The site on this DUF1963 domain-containing protein mixes three kinds of chemistry: aromatic side chains, a spread of acidic residues, and two adjacent arginines. A nanobody has to cover the rings while living with charges of both signs around them. All structures here are models, and the effects on binding are computed from them rather than measured.

Target sequence: MGASGWEYFVPYQDDLGAALAALRQKVFEAQDYYWDEDEDEDDGDGLRPRPATIDGLWEDERVQEEGTHSILDMHRVLRPGEDPDYGTVQPVQPAEAHRLTGTDRPARAHVQLMEPLAERRWFGRCAVLHDAEGRPQEIWFWGFSGD

Starting nanobody: EVQLVESGGGLVQAGGSLRLFCAASGFSISRAVMAWLRQAPGKRREWVADIPDEELINYADSVKDRFTISRDNAKNTVSLQMNSLKPEDTAIYFCARVKYLPGFRREDPDENYSYWGQGTQVTVSS

Predicted complex (target, then binder):
């Protein structure tokens, strides 16, 4: 994910949706997302406070226009057969991984081959990455921000 | 002040065509997801189409292949080309900006869109 995207590697777990939820919370608590702190100050305040909750981000007009440039733009992981939509994470399927990398058990070394699968703003991807013995090791979440 | 102003509605015979326009002011549409919705007499407002800042376009099944949504970022406008119009397309058409992209629910317009115009009436006679 060069200059125009976001990416995260998290420890593997069986429930990709739970992994997404945990990652979103971690990113939110770390304030690791785009937030325009400057205001046009009629009252001279200077800085806008960050929202107290993830849902509160989407009440902000600048976030509605720009997104967060982070995993916080994503709200759920797709089940097999579901079509992508705004804010969904589409897992890489084994056949898709095999076509791109030559294996249905990709590893960190293969991420560059799969990176182009995230080609549209608001649509994220994830992949289970494997260790040298072919066991699940990590989940890679990534997306395209367009900036 | 954010405003959306729809235009281009009118009376047309079944099988005819109309093009609607939505002029936005007070914000740039260039990075927004914009939508058209409609409200037929006695019905609740329903989603028609939406268009992101990229080329992934979505249509309601009832209008697919007949309607085309497009955007002109330089003019800050969104358009809806409506071909092969049917009497059931009779409605007030509204332009809106999508507010809650994560968890966007097209069928629940009151929570998922910000900023509505007055709408423009489309009437299709048989």
């Amino acid at each position: 994910m060069g200059a125009s995207g976001w990416e995260y590697f998290v420890p593997y777990q069986d429930d990709l949706g739970a992994a997404l939820a945990a990652l979103r919370q971690k990113v939110f608590e770390a304030q690791d997302y785009y937030w325009d702190e400057d205001e046009d100050e009629d009252d001279g305040d200077g800085l806008r406070p960050r929202p107290a909750t993830i849902d509160g981000l989407w009440e902000d007009e600048r976030v509605q226009e720009e997104g967060t440039h982070s995993i916080l733009d994503m709200h759920r992981v797709l089940r097999p057969g579901e079509d992508p939509d705004y804010g969904t994470v589409q897992p890489v399927q084994p056949a898709e991984a095999h076509r791109l990398t030559g294996t249905d058990r990709p590893a960190r070394a293969h991420v560059q081959l799969m990176e182009p699968l995230a080609e549209r703003r608001w649509f994220g991807r994830c992949a289970v990455l494997h260790d040298a013995e072919g066991r699940p090791q990590e989940i890679w979440f990534w997306g395209f921000s367009g900036d | 002040e954010v405003q959306l102003v729809e235009s281009g509605g009118g009376l047309v015979q079944a099988g005819g065509s109309l093009r609607l326009f939505c002029a936005a002011s007070g914000f740039s549409i260039s990075r927004a997801v914009m939508a058209w919705l409609r409200q037929a007499p006695g019905k609740r407002r329903e989603w028609v189409a939406d268009i992101p800042d990229e080329e992934l376009i979505n249509y309601a099944d009832s209008v697919k292949d007949r309607f085309t949504i497009s955007r002109d970022n330089a003019k800050n406008t969104v358009s809806l080309q409506m071909n092969s119009l049917k009497p059931e397309d009779t409605a007030i058409y509204f332009c809106a900006r999508v507010k809650y992209l994560p968890g966007f629910r097209r069928e629940d317009p009151d929570e998922n869109y910000s900023y509505w115009g007055q709408g423009t009436q489309v009437t299709v006679s048989s």

Numbering runs sequentially along each chain, not by an antibody scheme. Each trial is made on, and compared with, the parent sequence, the best design at that point.

The first trial combines D53Q, L56Q and K99R, and predicted binding is reduced. In the parent sequence, Asp53 and Lys99 form salt bridges with the target's Arg121 and Glu59, while Leu56 rests against target Arg120 and Phe123. The mutant cannot be placed reliably, so lost charge pairing and nonpolar contact are only possible causes.

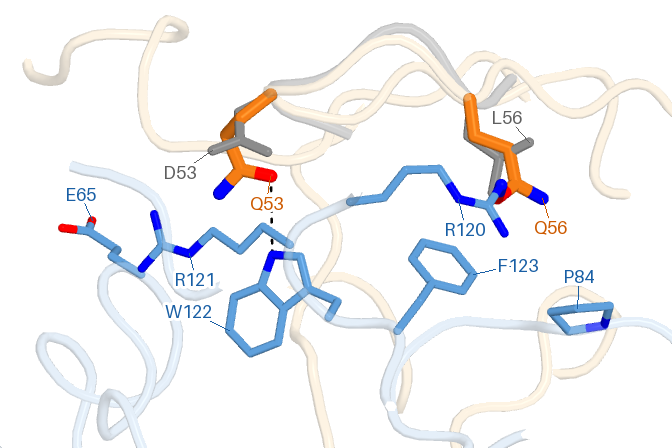
L56Q and D53Q near target Arg120, Arg121 and Phe123, with old side chains in gray, new ones in orange and target residues in blue. Each close-up shows one of several predicted models, with close polar atoms joined by dashes; a bond that most other predictions lack is treated as absent in the text.

P102F, in CDR3, is computed to be unfavorable. The proline sits against the target's Trp58, Asp73 and His75. No dependable structure emerges for the mutant, but a phenyl ring may be too large here, or the loop may need proline's rigidity.

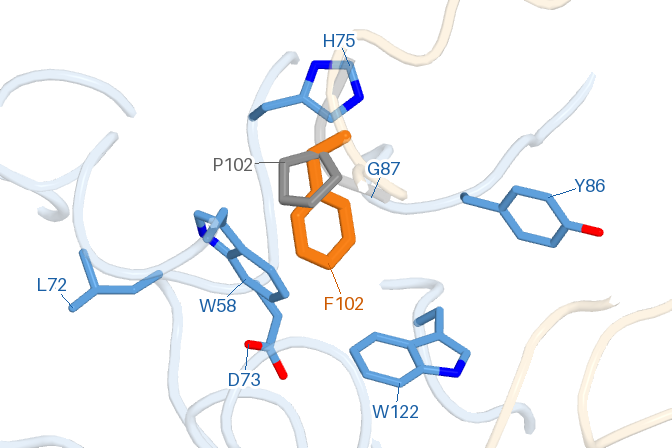
P102F beside target Trp58, Asp73 and His75.

With R31Y and E54Q, predicted affinity falls. Arg31 in CDR1 pairs with target Glu66, and Glu54 in CDR2 lies along target Arg120 and Arg121. Each mutation removes a complementary charge, a plausible cost, although the new binding geometry is uncertain.

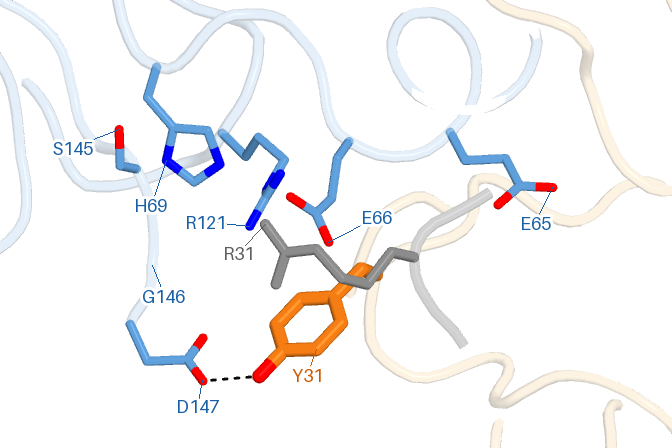
R31Y near target Glu65, Glu66 and Arg121.

D50N, P102T and R106E together greatly reduce predicted binding. The binder's Asp50 hydrogen-bonds to target Tyr86, and its Arg106 pairs with target Asp85. Reversing that charge could turn attraction into repulsion, but the proline is lost too, and without a trustworthy model the blame cannot be divided.

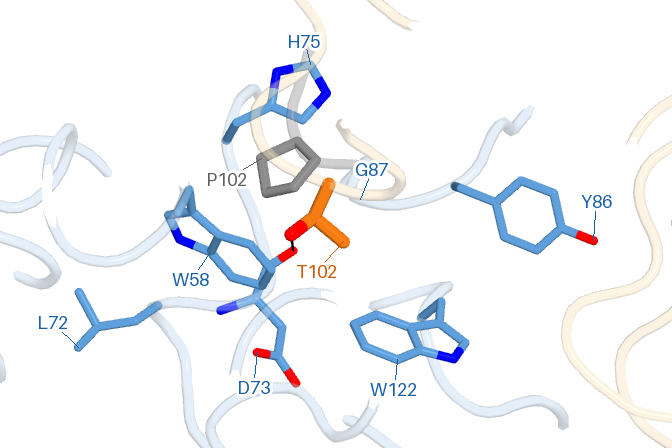
P102T beside target Trp58, Asp73 and His75.

The pair D53Y and Y100L is computed to be unfavorable. It removes the acid facing target Arg121 and a tyrosine that touches target Trp58 and hydrogen-bonds to Glu59. Where the replacements sit is unresolved.

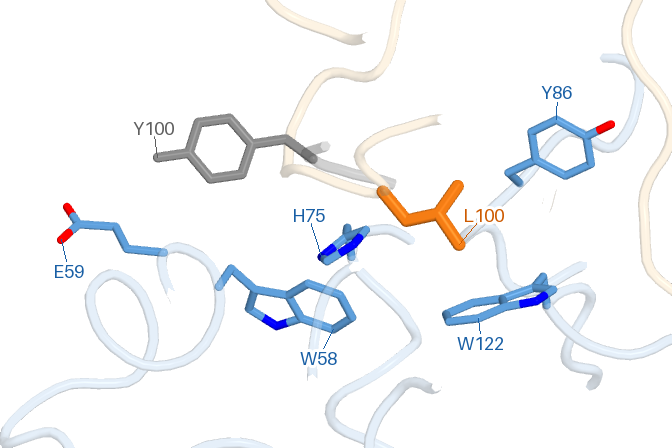
Y100L among target Trp58, Glu59, Tyr86 and Trp122.

L56F with K99R leaves predicted binding essentially unchanged, and neither is kept. Phe56 covers target Arg120 and Phe123 as leucine does. Arg99 still touches target Gln64 but lacks lysine's salt bridge to Glu59, and the binder's Tyr100 replaces its Leu101 against target Tyr86 and Trp122. Conserving a charge need not conserve its contact.

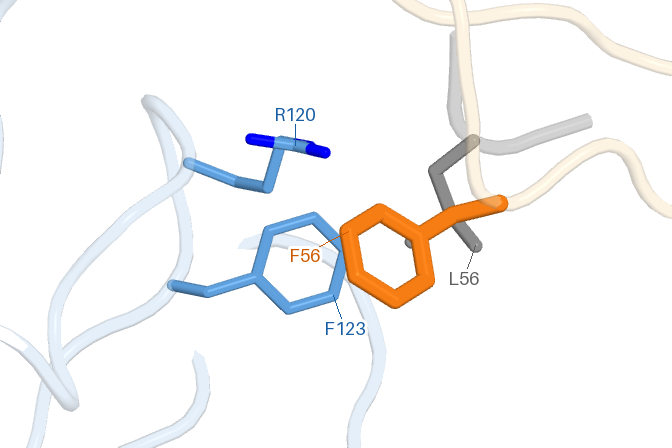
L56F with target Arg120 and Phe123.

K99S alone lowers predicted affinity. Serine has neither the charge nor the reach that lysine uses to meet target Glu59, which is the likely reason, though the mutant's position on the target is unclear.

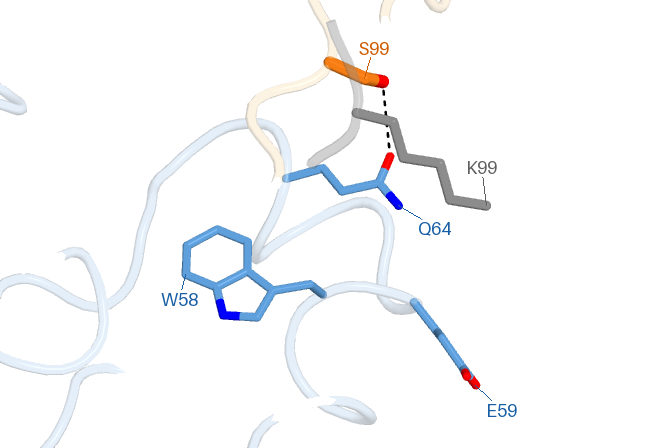
K99S near target Trp58, Glu59 and Gln64.

L56F alone improves predicted binding and enters the parent sequence. The ring keeps leucine's contacts with target Arg120 and Phe123 and now also reaches Asp85 and Tyr86, so a broader side chain seems to span this surface better. By comparison, K99R probably cancels this benefit in the earlier pair.

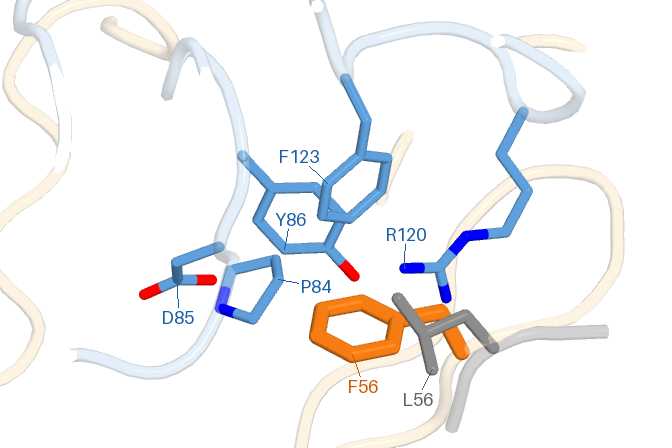
L56F among target Asp85, Tyr86, Arg120 and Phe123.

Y100L on this new parent sequence is computed to be unfavorable. Tyrosine lies against target Trp58, whereas leucine turns to Tyr86 and Trp122. The binder's Leu101 loses those same two rings, and its Lys99 loses target Glu59. The loop appears to trade one packing residue for another at the price of a salt bridge.

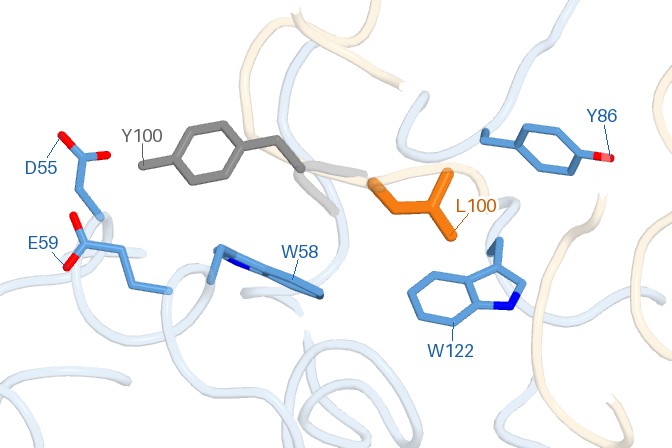
Y100L near target Trp58, Glu59, Tyr86 and Trp122.

With D50I and P52E, predicted affinity falls steeply. Both original CDR2 residues touch target Tyr86. Isoleucine cannot make aspartate's hydrogen bond, and glutamate would bring a charge next to the ring. Either could matter, but the modelled complex is too uncertain to tell.

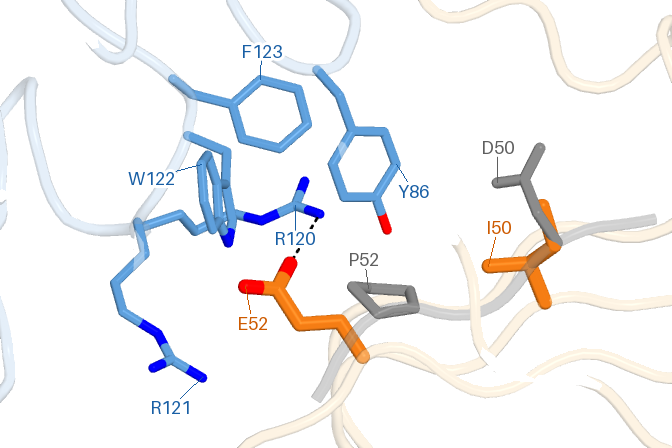
P52E and D50I near target Tyr86, Arg120 and Trp122.

With V33I and P52F, predicted affinity rises, and both are carried forward. Valine and proline contact only Tyr86 on the target. Ile33 adds target Trp122, and Phe52 adds Arg121 and Trp122, suggesting that more nonpolar bulk fills the space between the aromatics. Nearby, binder Glu55 gains a salt bridge to target Arg120 as Asp53 loses its bridge to Arg121. The gain belongs to the pair, since neither mutation is tested alone.

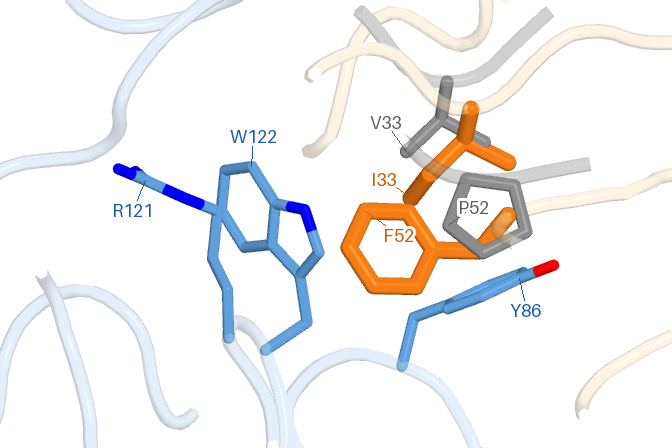
P52F and V33I with target Tyr86, Arg121 and Trp122.

The next trial, F52E with Y100K, reduces predicted binding. Glu52 keeps target Tyr86 and pairs with Arg120, but gives up Arg121 and Trp122. Tyr100, which in this parent sequence nestles among target Trp58, Asp73, His75, Gly87 and Trp122, becomes a lysine that only grazes Trp58. A new salt bridge apparently does not repay so much lost packing.

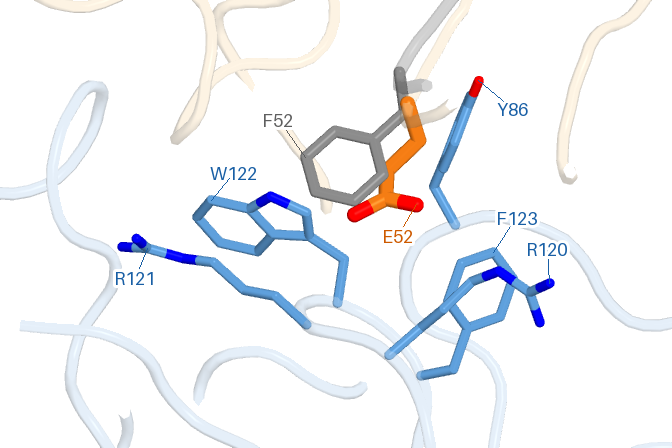
F52E near target Tyr86, Arg120, Arg121 and Trp122.

The combination of F52L, Y100L and L101H is computed to be favorable and becomes the parent sequence. Leu52 retains target Tyr86 and Trp122 and exchanges Arg121 for Arg120. Leu100 touches all three of the target's Trp58, Tyr86 and Trp122, and its backbone hydrogen-bonds to Gln64. His101 lies against target Trp58, as Leu101 does just before this trial. Since Y100L is unfavorable on an earlier parent sequence, its effect may depend on its neighbors, or the other two mutations may supply the gain.

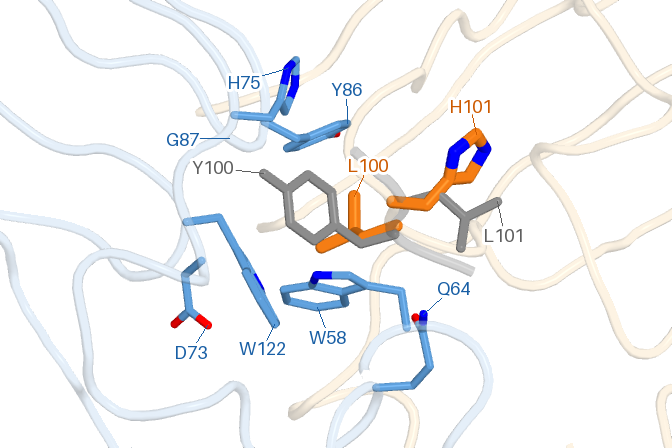
Y100L and L101H among target Trp58, Gln64, Tyr86 and Trp122.

R31Y, R97K and F104G together cause a large fall in predicted affinity. The two arginines' salt bridges to target Glu66 and Glu61 disappear, and glycine cannot cover target Tyr86 as Phe104 does. The binder's Lys99 and Leu100 also lose target Glu59 and Trp58, respectively. The damage is widespread and cannot be assigned to one mutation.

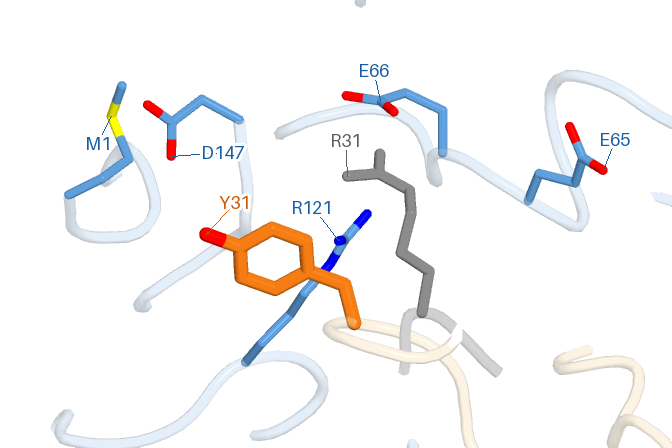
R31Y beside target Glu65, Glu66 and Arg121.

K99S, tried on the current parent sequence, reduces predicted binding. Serine only brushes target Gln64, the salt bridge to Glu59 is gone, and binder Leu100 loses its backbone hydrogen bond. This supports the earlier inference that lysine helps anchor CDR3.

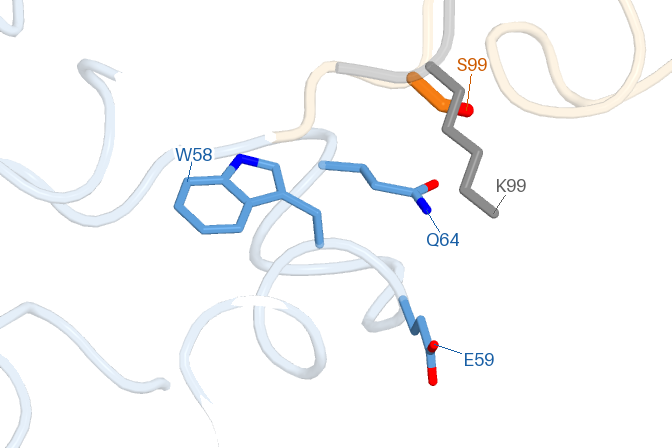
K99S with target Trp58, Glu59 and Gln64.

After S28T, predicted binding is about the same, and the mutation is not kept. Neither side chain at this CDR1 position makes a lasting contact with the target.

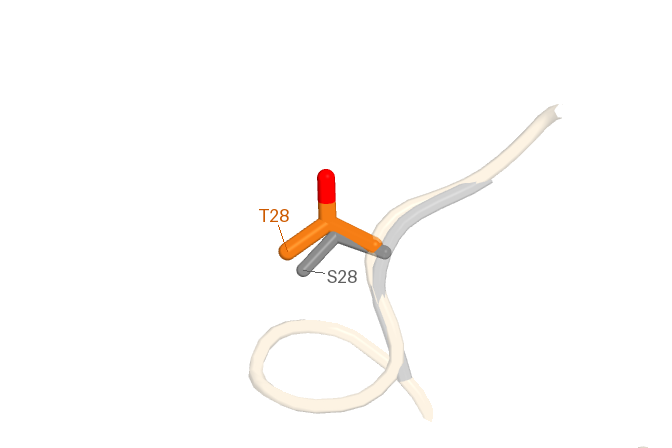
S28T, with no target residue close enough to be drawn.

S114D is computed to be roughly neutral and is also left behind. The CDR3 serine has no consistent partner, and aspartate comes near the like charge of target Glu61. Any repulsion seems small, perhaps because solvent screens it.

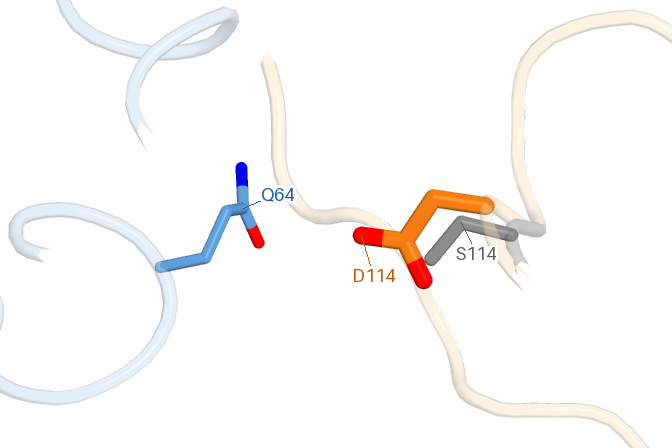
S114D near target Gln64.

D50Y is computed to be strongly unfavorable. Aspartate's hydrogen bond to target Tyr86 gives way to one with Asp85, and the new ring lies against both residues. Meanwhile the binder's Leu52 and Phe56 lose contact with Tyr86. The tyrosine probably crowds out a better arrangement despite making contacts of its own.

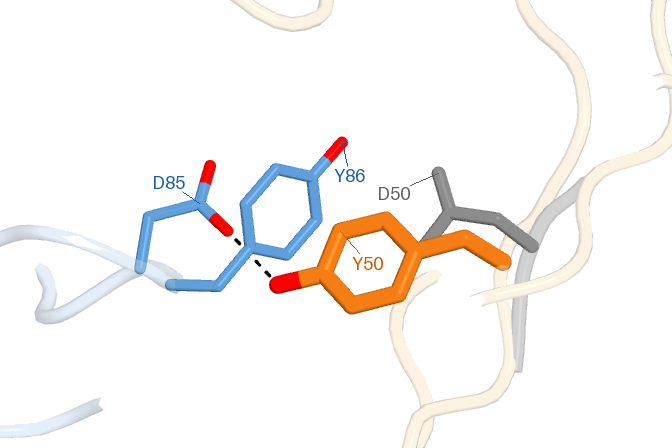
D50Y with target Asp85 and Tyr86.

The best design overall carries V33I, P52L, L56F, Y100L and L101H. Its predicted binding is greatly improved over the start, and its interface is modelled with moderate confidence.

Final nanobody: EVQLVESGGGLVQAGGSLRLFCAASGFSISRAIMAWLRQAPGKRREWVADILDEEFINYADSVKDRFTISRDNAKNTVSLQMNSLKPEDTAIYFCARVKLHPGFRREDPDENYSYWGQGTQVTVSS

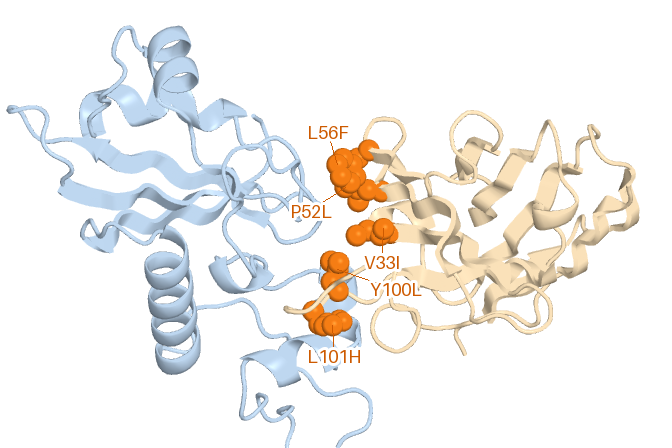
The final complex, with the target in pale blue, the binder in pale orange and side chains that differ from the start as orange spheres.

The predictions favor a nonpolar center over the target's Trp58, Tyr86, Trp122 and Phe123, supplied by the binder's Ile33, Leu52, Phe56, Leu100 and Phe104, with His101 and a compact Pro102 against Trp58. Of the retained mutations, only L56F shows a benefit in isolation, and positions 52, 100 and 101 are best considered together. Position 50 is best left as a small hydrogen-bonding aspartate for target Tyr86, as every trial that replaces it fares much worse.

Around that center, the models favor matched charges: binder Arg31, Arg97, Lys99 and Arg106 facing target Glu66, Glu61, Glu59 and Asp85, and binder Asp53 and Glu55 facing target Arg120. Lysine at 99 has the most direct support, while the other pairings rest on combined mutations or modelled contacts alone. The predictions argue against large rings at 50 or 102, a short side chain at 99, and combinations that strip the outer salt bridges or put charges in place of packing at 52 and 100.